# Shaping an antibody against Immunity protein 50

The target is Immunity protein 50 from Streptomyces. The site spans helix, strand and loop, mixing acidic side chains with arginines and hydrophobic patches.

Target sequence: MRDNYLRFPGFENVSLEDSYVLDIAVHPGVLTLKIDLLLLPGHPEYRDPLLGERACFRQATVVFSSVRDLHWAGQSVIKSAIDASGSVDFGSVDSLTRLDDSFKIEGDWGEINLRSDTPSLSIDPAPTT

Starting antibody Fv: VH: QVQLQESGPGLVKPSETLSLTCTVSGFSVDYLSWHWVRQAPGKGLEWLGVIKRGGKTYYNTPFTSRLTISVDTSKNQFSLKLSSVTAADTAVYYCARSLGRVIDHWGQGTLVTVSS VL: EIVLTQSPDFQSVTPKEKVTITCRASQSVSFSLHWYQQKPDQSPKLLIKHADTLESGIPSRFSGSGSGTDFTLTINSLEAEDAATYYCQQSKSRPWTFGQGTKLEIK

Co-folded model of the target and the binder:
Amino acid sequence: MRDNYLRFPGFENVSLEDSYVLDIAVHPGVLTLKIDLLLLPGHPEYRDPLLGERACFRQATVVFSSVRDLHWAGQSVIKSAIDASGSVDFGSVDSLTRLDDSFKIEGDWGEINLRSDTPSLSIDPAPTT
Amino acid sequence: QVQLQESGPGLVKPSETLSLTCTVSGFSVDYLSWHWVRQAPGKGLEWLGVIKRGGKTYYNTPFTSRLTISVDTSKNQFSLKLSSVTAADTAVYYCARSLGRVIDHWGQGTLVTVSS
Amino acid sequence: EIVLTQSPDFQSVTPKEKVTITCRASQSVSFSLHWYQQKPDQSPKLLIKHADTLESGIPSRFSGSGSGTDFTLTINSLEAEDAATYYCQQSKSRPWTFGQGTKLEIK
């Protein structure tokens, strides 16, 4: 049975589905997603919105290590759009699930299937005044 | 404080298009996910669809050919259009927001009656 | 589509008693099961999120439990203001679906 990412260590009290993918990078043995990540109440870094009634979003990075058997359905469409316009709007993560060491990630940019270690989530430091 | 308020005609003729607007205050419609849910008189709740951050929409299966959900960022609103209505579409229509895959705010609801 | 079946459909209850409402999913929804209260002529209100987490501002007499396919909403000491219809709702899989509702009345 596939696990949802909310069961991964370090992914408690976040919402990938409400977040926005800023970049996806594929390198030998590594997959990296840069995201504008929604933090939920109960997350250690959660802060109540101060003004403007905006939810708590933080820049974050999801890293898959020891990656093998990576297949990205829809990558060629994304690459063609970047070549034509110089940029692309990645959208959100619709799902991230695990079965054993296999992971499936779906979003507006397509579907990625890979085998890897369980991904890590790093949240960028809050801006200083 | 986040508030959602539905507006639109309370009476729509059969075969016409039902059009509703949800005005959002205290939060930007550009973030999180925005839903339409309806409730026929004396019946339960029925999820119609959602528009997500970035504009992607998902509709409940019976409505995929008739339903459009859209966002107007300049007015901080999102809307519903349901074409080819019949008496079966008579219901209270709710707009709603979800955060963390949980609907945490609901509008007051507006009754739409489909009748000639 | 995931079907949610609540039990009972209707219950008439004496104040101060314990009330239990169940919700059974046609396939696993893990912990993505939420409970709403709807009083007559009002919009639904979130009570319990993620099966067992009480929403802020909701009285502690409400609690939720379960995972997978079998879930329970409990009201430990019913108050007159709890007369309402209660819905479970899953957000594991689109389309999101609601149970048929459980109406509680006060005797």
């Amino acid at each position: 049975m596939r696990d949802n990412y909310l069961r991964f260590p370090g992914f408690e009290n976040v919402s990938l589905e409400d977040s926005y993918v800023l970049d996806i990078a594929v390198h030998p043995g590594v997959l990296t997603l840069k995201i504008d990540l929604l933090l939920l109440p109960g997350h250690p870094e959660y802060r109540d919105p101060l003004l403007g009634e905006r939810a708590c979003f933080r820049q974050a990075t999801v890293v898959f290590s020891s990656v093998r058997d990576l297949h990205w359905a829809g990558q060629s469409v994304i690459k063609s759009a970047i070549d034509a316009s110089g940029s692309v709007d990645f959208g959100s993560v619709d799902s991230l699930t695990r079965l054993d060491d296999s992971f499936k990630i779906e979003g507006d940019w397509g579907e990625i299937n890979l085998r890897s270690d369980t991904p890590s989530l790093s949240i960028d430091p809050a801006p200083t005044t | 404080q986040v508030q959602l308020q539905e507006s639109g005609p309370g009476l729509v003729k059969p075969s016409e298009t039902l059009s509703l607007t949800c005005t959002v205050s205290g939060f930007s419609v550009d973030y999180l996910s925005w839903h339409w849910v309806r409730q026929a008189p004396g019946k339960g709740l029925e999820w119609l669809g959602v528009i997500k951050r970035g504009g992607k929409t998902y509709y409940n299966t019976p409505f995929t050919s008739r339903l459009t959900i859209s966002v107007d960022t300049s007015k901080n609103q999102f809307s519903l259009k349901l074409s080819s209505v019949t008496a079966a579409d008579t219901a209270v229509y709710y707009c709603a927001r979800s955060l963390g895959r949980v609907i945490d705010h609901w509008g007051q609801g507006t009754l739409v009656t489909v009748s000639s | 589509e995931i079907v949610l079946t609540q039990s009972p459909d209707f219950q008439s209850v004496t104040p101060k008693e314990k009330v239990t409402i169940t919700c059974r999913a046609s396939q696993s929804v893990s912990f993505s099961l939420h409970w709403y209260q709807q009083k007559p002529d009002q919009s639904p209100k979130l009570l319990i999120k993620h099966a067992d987490t009480l929403e802020s501002g909701i009285p502690s007499r409400f609690s939720g439990s379960g995972s997978g396919t079998d879930f329970t909403l409990t009201i430990n000491s019913l108050e007159a203001e709890d007369a309402a219809t209660y819905y479970c709702q899953q957000s594991k899989s689109r389309p999101w679906t609601f149970g048929q509702g459980t109406k509680l009345e006060i005797k």

HC and LC mark the antibody's heavy and light chains, each numbered sequentially. All structures and outcomes here are computed predictions about the interface, not measurements.

## HC Phe27 to Tyr and HC Leu32 to Asp

If built, would this variant bind better than the starting design?

Prediction: Probably not; it would fall far short.

In the first heavy-chain loop, HC Phe27 rests against target Glu53, Arg54 and Ala55, and HC Leu32 against target Asp18. The variant has no reliable placement on the target. An aspartate beside Asp18 may be repelled, but the two changes cannot be separated. The starting design remains the current lead.

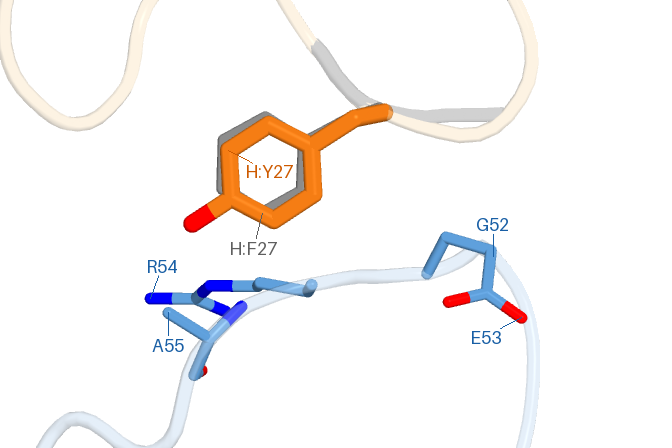
HC Phe27 to Tyr, overlaid on the earlier pose, with the old side chain gray, the new one orange, and target Gly52, Glu53, Arg54 and Ala55 blue. Throughout, dashed lines are the polar contacts of just the one model drawn; some don't hold up in repeat predictions, and the text doesn't count them.

## LC Ser32 to Met

What does this change do to binding?

Prediction: Very little; binding stays about the same.

The serine has no consistent partner, and methionine only grazes target Asn4, apparently too lightly to matter. Serine stays.

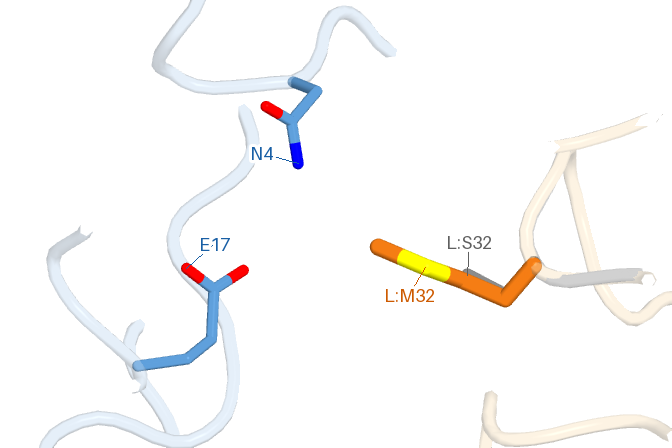
LC Ser32 to Met, overlaid in the new pose, with target Asn4 and Glu17.

## HC Phe27 to Leu

Judge this variant: does binding drop, hold or climb?

Prediction: It drops sharply.

With leucine replacing the ring that lies along target Glu53 to Ala55, no convincing binding arrangement emerges. A branched side chain may substitute poorly for that flat surface. The current lead keeps phenylalanine.

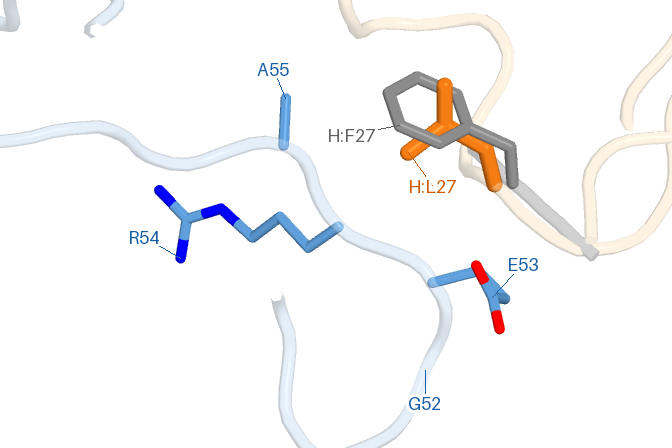
HC Phe27 to Leu, overlaid on the earlier pose, with target Gly52 through Ala55.

## HC Tyr31 to Glu and HC Ser98 to His

Would this pair beat the current lead?

Prediction: Probably not; binding would be much weaker.

HC Tyr31 lies against target Phe57, while HC Ser98, in the third loop, brushes target Asp18. The variant's contacts are uncertain. Charge beside a hydrophobic ring could be costly, as could histidine's bulk. Neither change is kept.

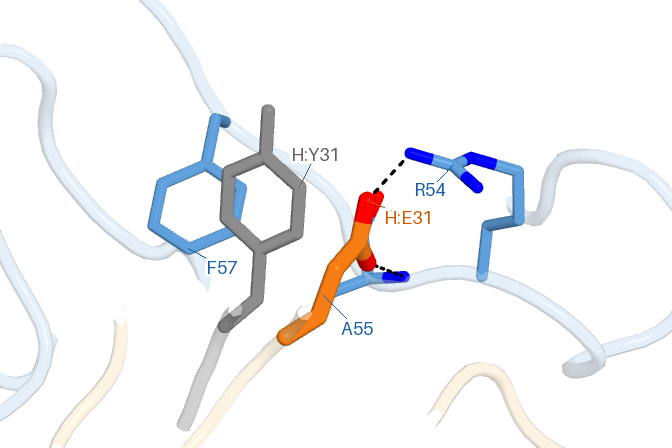
HC Tyr31 to Glu, with target Arg54, Ala55 and Phe57.

## HC Tyr58 to Trp

How does binding respond to tryptophan here?

Prediction: It weakens.

HC Tyr58, in the second loop, hydrogen-bonds to target Asp94. Tryptophan finds no lasting contact, and the antibody shifts. Losing the hydroxyl, a good donor to a carboxylate, is a plausible cause. Tyrosine stays.

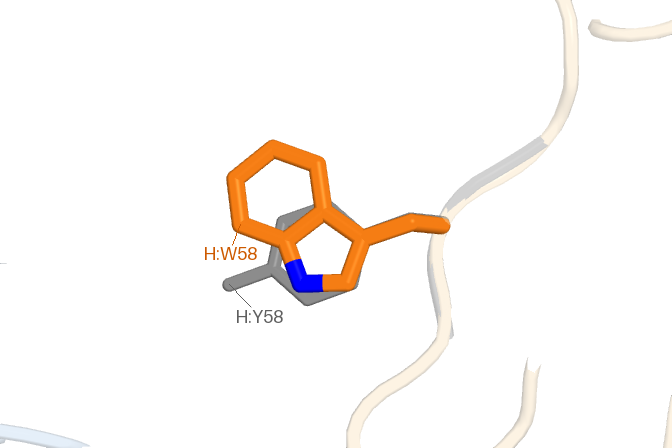
HC Tyr58 to Trp, overlaid in the new pose, with no target residue near enough to draw.

## HC Arg53 to His

Weigh this variant: which way does binding go, if it moves?

Prediction: It falls steeply.

HC Arg53 forms a salt bridge with target Asp36 and leans on target Tyr20 and Phe57. With histidine, the antibody cannot be placed reliably. Shorter and mostly neutral, histidine probably cannot replace those contacts in this setting. The change is set aside.

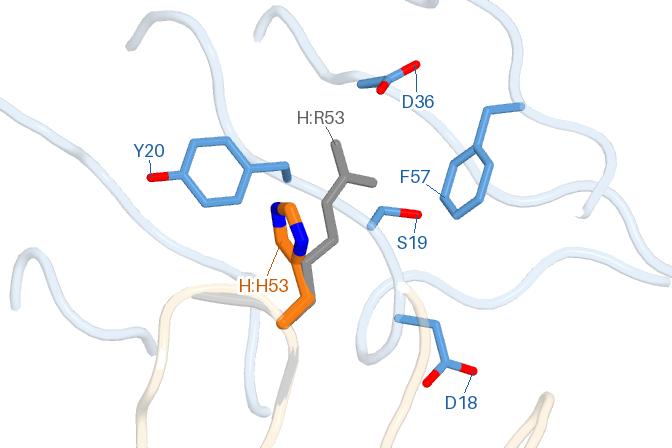
HC Arg53 to His, overlaid on the earlier pose, with target Tyr20, Asp36 and Phe57.

## HC Tyr31 to Val and HC Gly54 to Thr

Would a variant with both changes outdo the current lead?

Prediction: Probably not; it would trail badly.

Valine removes the ring touching target Phe57, and threonine adds bulk where glycine skims target Tyr20. No dependable complex emerges, so the contacts cannot say which change is responsible. The current lead stands.

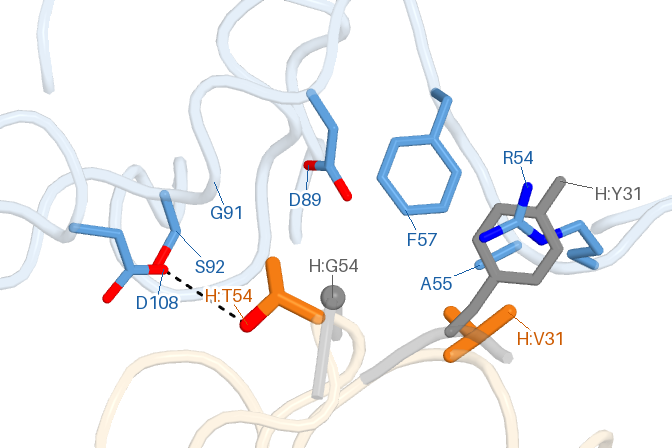
HC Tyr31 to Val and HC Gly54 to Thr, with target Arg54, Phe57, Gly91 and Ser92.

## HC Lys56 to Arg and HC Gly100 to Gln

What consequence does this pair have for binding?

Prediction: Binding becomes stronger.

HC Lys56 merely touches target Asp108; arginine adds a salt bridge to it and a hydrogen bond to the backbone of target Lys79. HC Gln100 keeps glycine's backbone hydrogen bond to target Asp18 while reaching target Ser15 and Leu40. The antibody shifts, and HC Lys52 also pairs with Asp108. Better charge pairing and fuller packing may both contribute. This variant becomes the current lead.

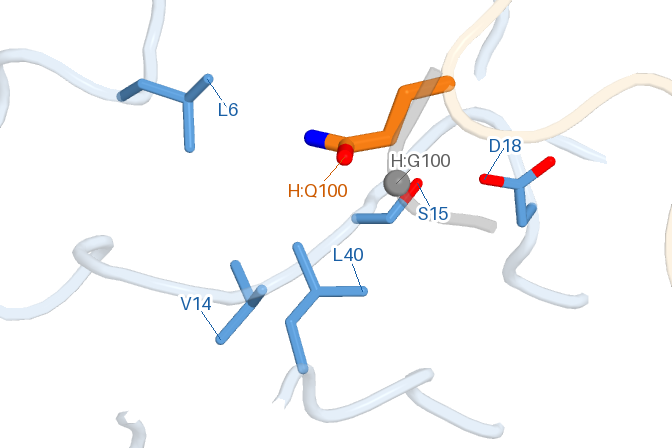
HC Gly100 to Gln, with target Ser15, Asp18 and Leu40.

## HC Arg53 to His and HC Gly54 to Thr

Judge these changes together: does binding fall, hold or rise?

Prediction: It rises.

HC His53 gives up the salt bridge to target Asp36, but hydrogen-bonds to the backbone of target Asp18 and Ser19 and stays against Tyr20. HC Thr54 settles on target Tyr20 and Gly91, where glycine offered little. HC Gln100 and LC Ser30 gain hydrogen bonds to the backbones of target Val14 and Arg2, respectively, while HC Phe27 leaves target Ala55.

Both changes appeared in losing variants, so their pairing or the shifted pose may be what lets them fit. Both carry forward.

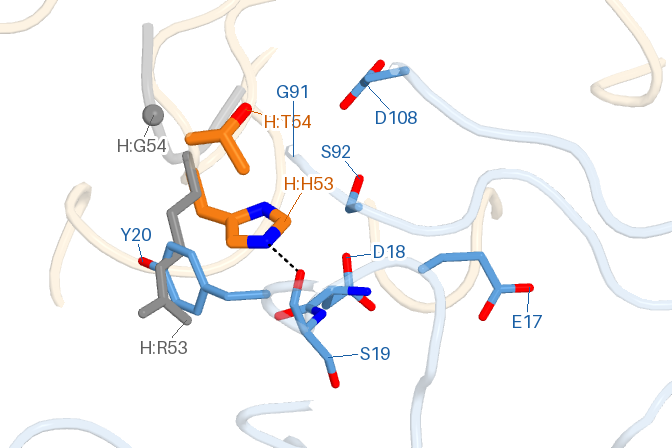
HC Arg53 to His and HC Gly54 to Thr, with target Asp18, Ser19, Tyr20 and Gly91.

## HC Gln100 to Ile and LC Arg94 to Lys

If made, would this variant surpass the current lead?

Prediction: Probably not; it would bind far more weakly.

Isoleucine preserves the packing with target Leu6 and Ser15 and the backbone bond to target Asp18, but has no amide to bond with target Val14. LC Lys94 scarcely reaches target Asp94, arginine's salt-bridge partner. Either loss could matter, and both changes are dropped.

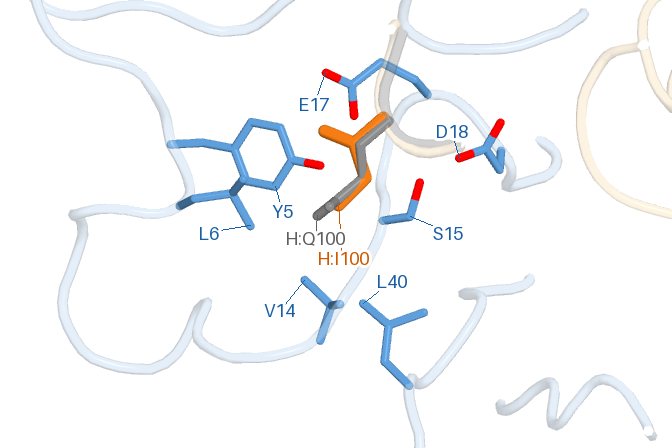
HC Gln100 to Ile, with target Leu6, Val14, Ser15 and Asp18.

## HC Tyr31 to Val

What does this change alone do to binding?

Prediction: It strengthens binding.

Valine touches target Arg54 and Phe57 just as tyrosine does, so the contacts do not explain the gain. A compact hydrophobic group may suit the current pose, which could be why the earlier valine variant fared differently. Valine joins the current lead.

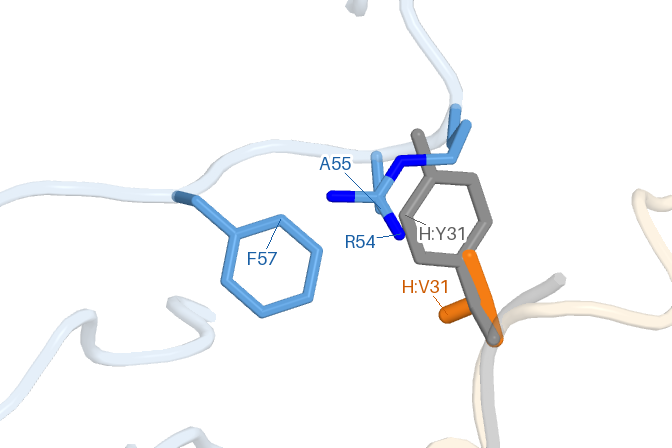
HC Tyr31 to Val, with target Arg54, Ala55 and Phe57.

## LC Phe31 to Trp and LC Arg94 to Thr

Consider this pair: does binding move either way?

Prediction: No, it holds roughly steady.

Tryptophan extends phenylalanine's contact with target Arg7 to Arg2 and Asp3. Threonine abandons target Asp94, but HC Arg101 takes up that salt bridge, possibly compensating. HC His53 gains a hydrogen bond to target Tyr20, while LC Ser30 loses its bond to target Arg2. Neither change is adopted.

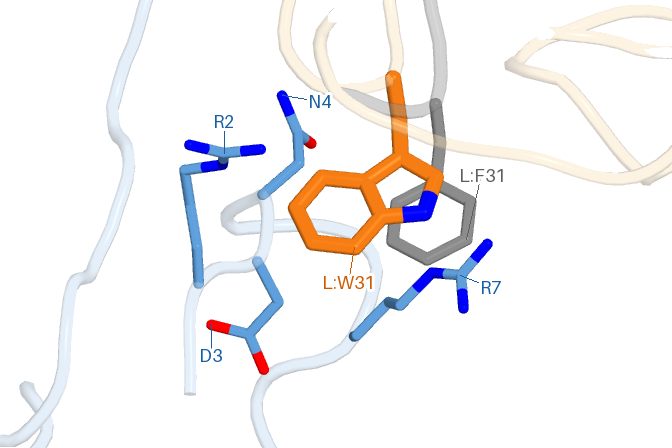
LC Phe31 to Trp, with target Arg2, Asp3, Asn4 and Arg7.

## LC Ser30 to Ile and LC Lys92 to Asp

Would this variant bind more tightly than the current lead?

Prediction: Most likely, yes.

In the first light-chain loop, isoleucine trades serine's hydrogen bond for packing against target Arg2, Asp3 and Thr97. LC position 92 has no stable target contact before or after. The added packing is the likelier explanation, though the charge reversal could act indirectly. Both changes are kept.

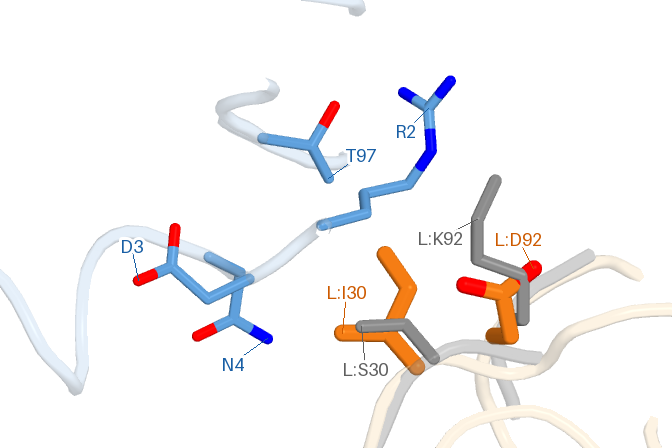
LC Ser30 to Ile and LC Lys92 to Asp, with target Arg2, Asp3 and Thr97.

## HC Ser33 to Gly and HC Leu99 to Ile

What effect do these changes have on binding?

Prediction: Essentially none.

Glycine, like serine, hardly meets target Asp18, and isoleucine covers target Leu40 as leucine does. New bonds from HC Lys52 to target Glu17 and from HC Arg56 to target Asp89 bring no evident benefit. The current lead is retained.

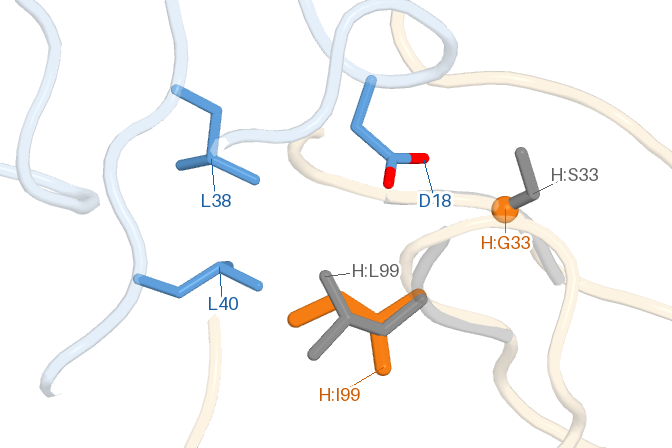
HC Leu99 to Ile and HC Ser33 to Gly, with target Asp18, Leu38 and Leu40.

## HC Leu99 to Val and LC Phe31 to Gln

Judge this variant: is binding weaker, level or stronger?

Prediction: It stays about level.

Valine still reaches target Leu40. Glutamine keeps phenylalanine's contacts with target Asp3 and Arg7 and hydrogen-bonds to the backbone of target Arg2 and Asn4, perhaps offsetting the lost ring. Neither change carries forward.

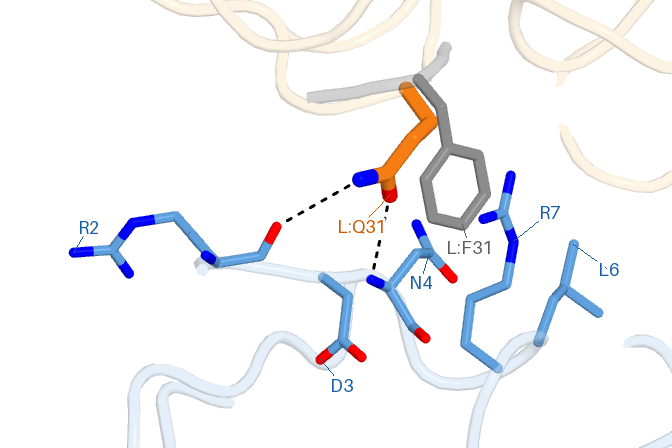
LC Phe31 to Gln, with target Arg2, Asp3, Asn4 and Arg7.

## The resulting design

The best design overall: VH: QVQLQESGPGLVKPSETLSLTCTVSGFSVDVLSWHWVRQAPGKGLEWLGVIKHTGRTYYNTPFTSRLTISVDTSKNQFSLKLSSVTAADTAVYYCARSLQRVIDHWGQGTLVTVSS VL: EIVLTQSPDFQSVTPKEKVTITCRASQSVIFSLHWYQQKPDQSPKLLIKHADTLESGIPSRFSGSGSGTDFTLTINSLEAEDAATYYCQQSDSRPWTFGQGTKLEIK

It carries HC Tyr31 to Val, Arg53 to His, Gly54 to Thr, Lys56 to Arg and Gly100 to Gln, plus LC Ser30 to Ile and Lys92 to Asp. Its predicted binding is far better than the starting design's, and its interface is modelled with confidence.

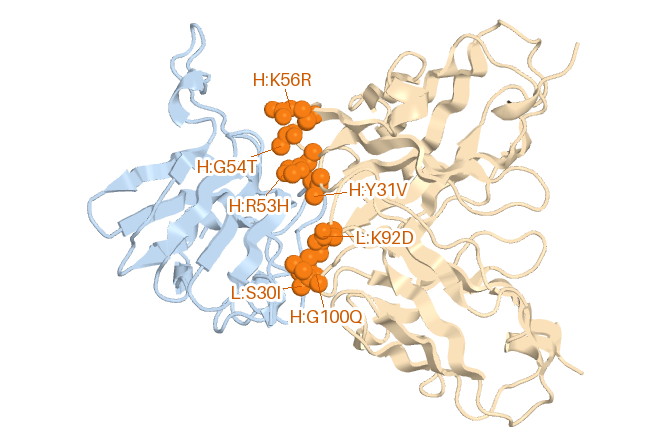
The final complex, with the target pale blue, the antibody pale orange and the changed side chains as orange spheres.

## What does this target want?

The predictions favor positive side chains facing the target's acids: HC Lys52 and LC Arg94 at Asp94, HC Arg56 at Asp108, and HC Arg101 at Glu17. Conversely, HC Asp30 and LC Asp52 pair with target Arg54 and Arg7.

They also favor side chains that hydrogen-bond to the target's backbone, as HC His53 and Gln100 do, alongside compact packing from HC Val31, HC Thr54 and LC Ile30. In the combinations tried, HC position 99 accepts leucine, isoleucine or valine, and LC position 31 accepts an aromatic ring or glutamine.

The predictions argue against leucine at HC position 27 and tryptophan at HC position 58, at least in the starting pose. Acids at HC positions 31 and 32 and isoleucine at HC position 100 are suspect, though each was tried only with another change. Avoid judging a side chain apart from its neighbors: HC His53 is disfavored alone in the starting design, yet belongs to the best one.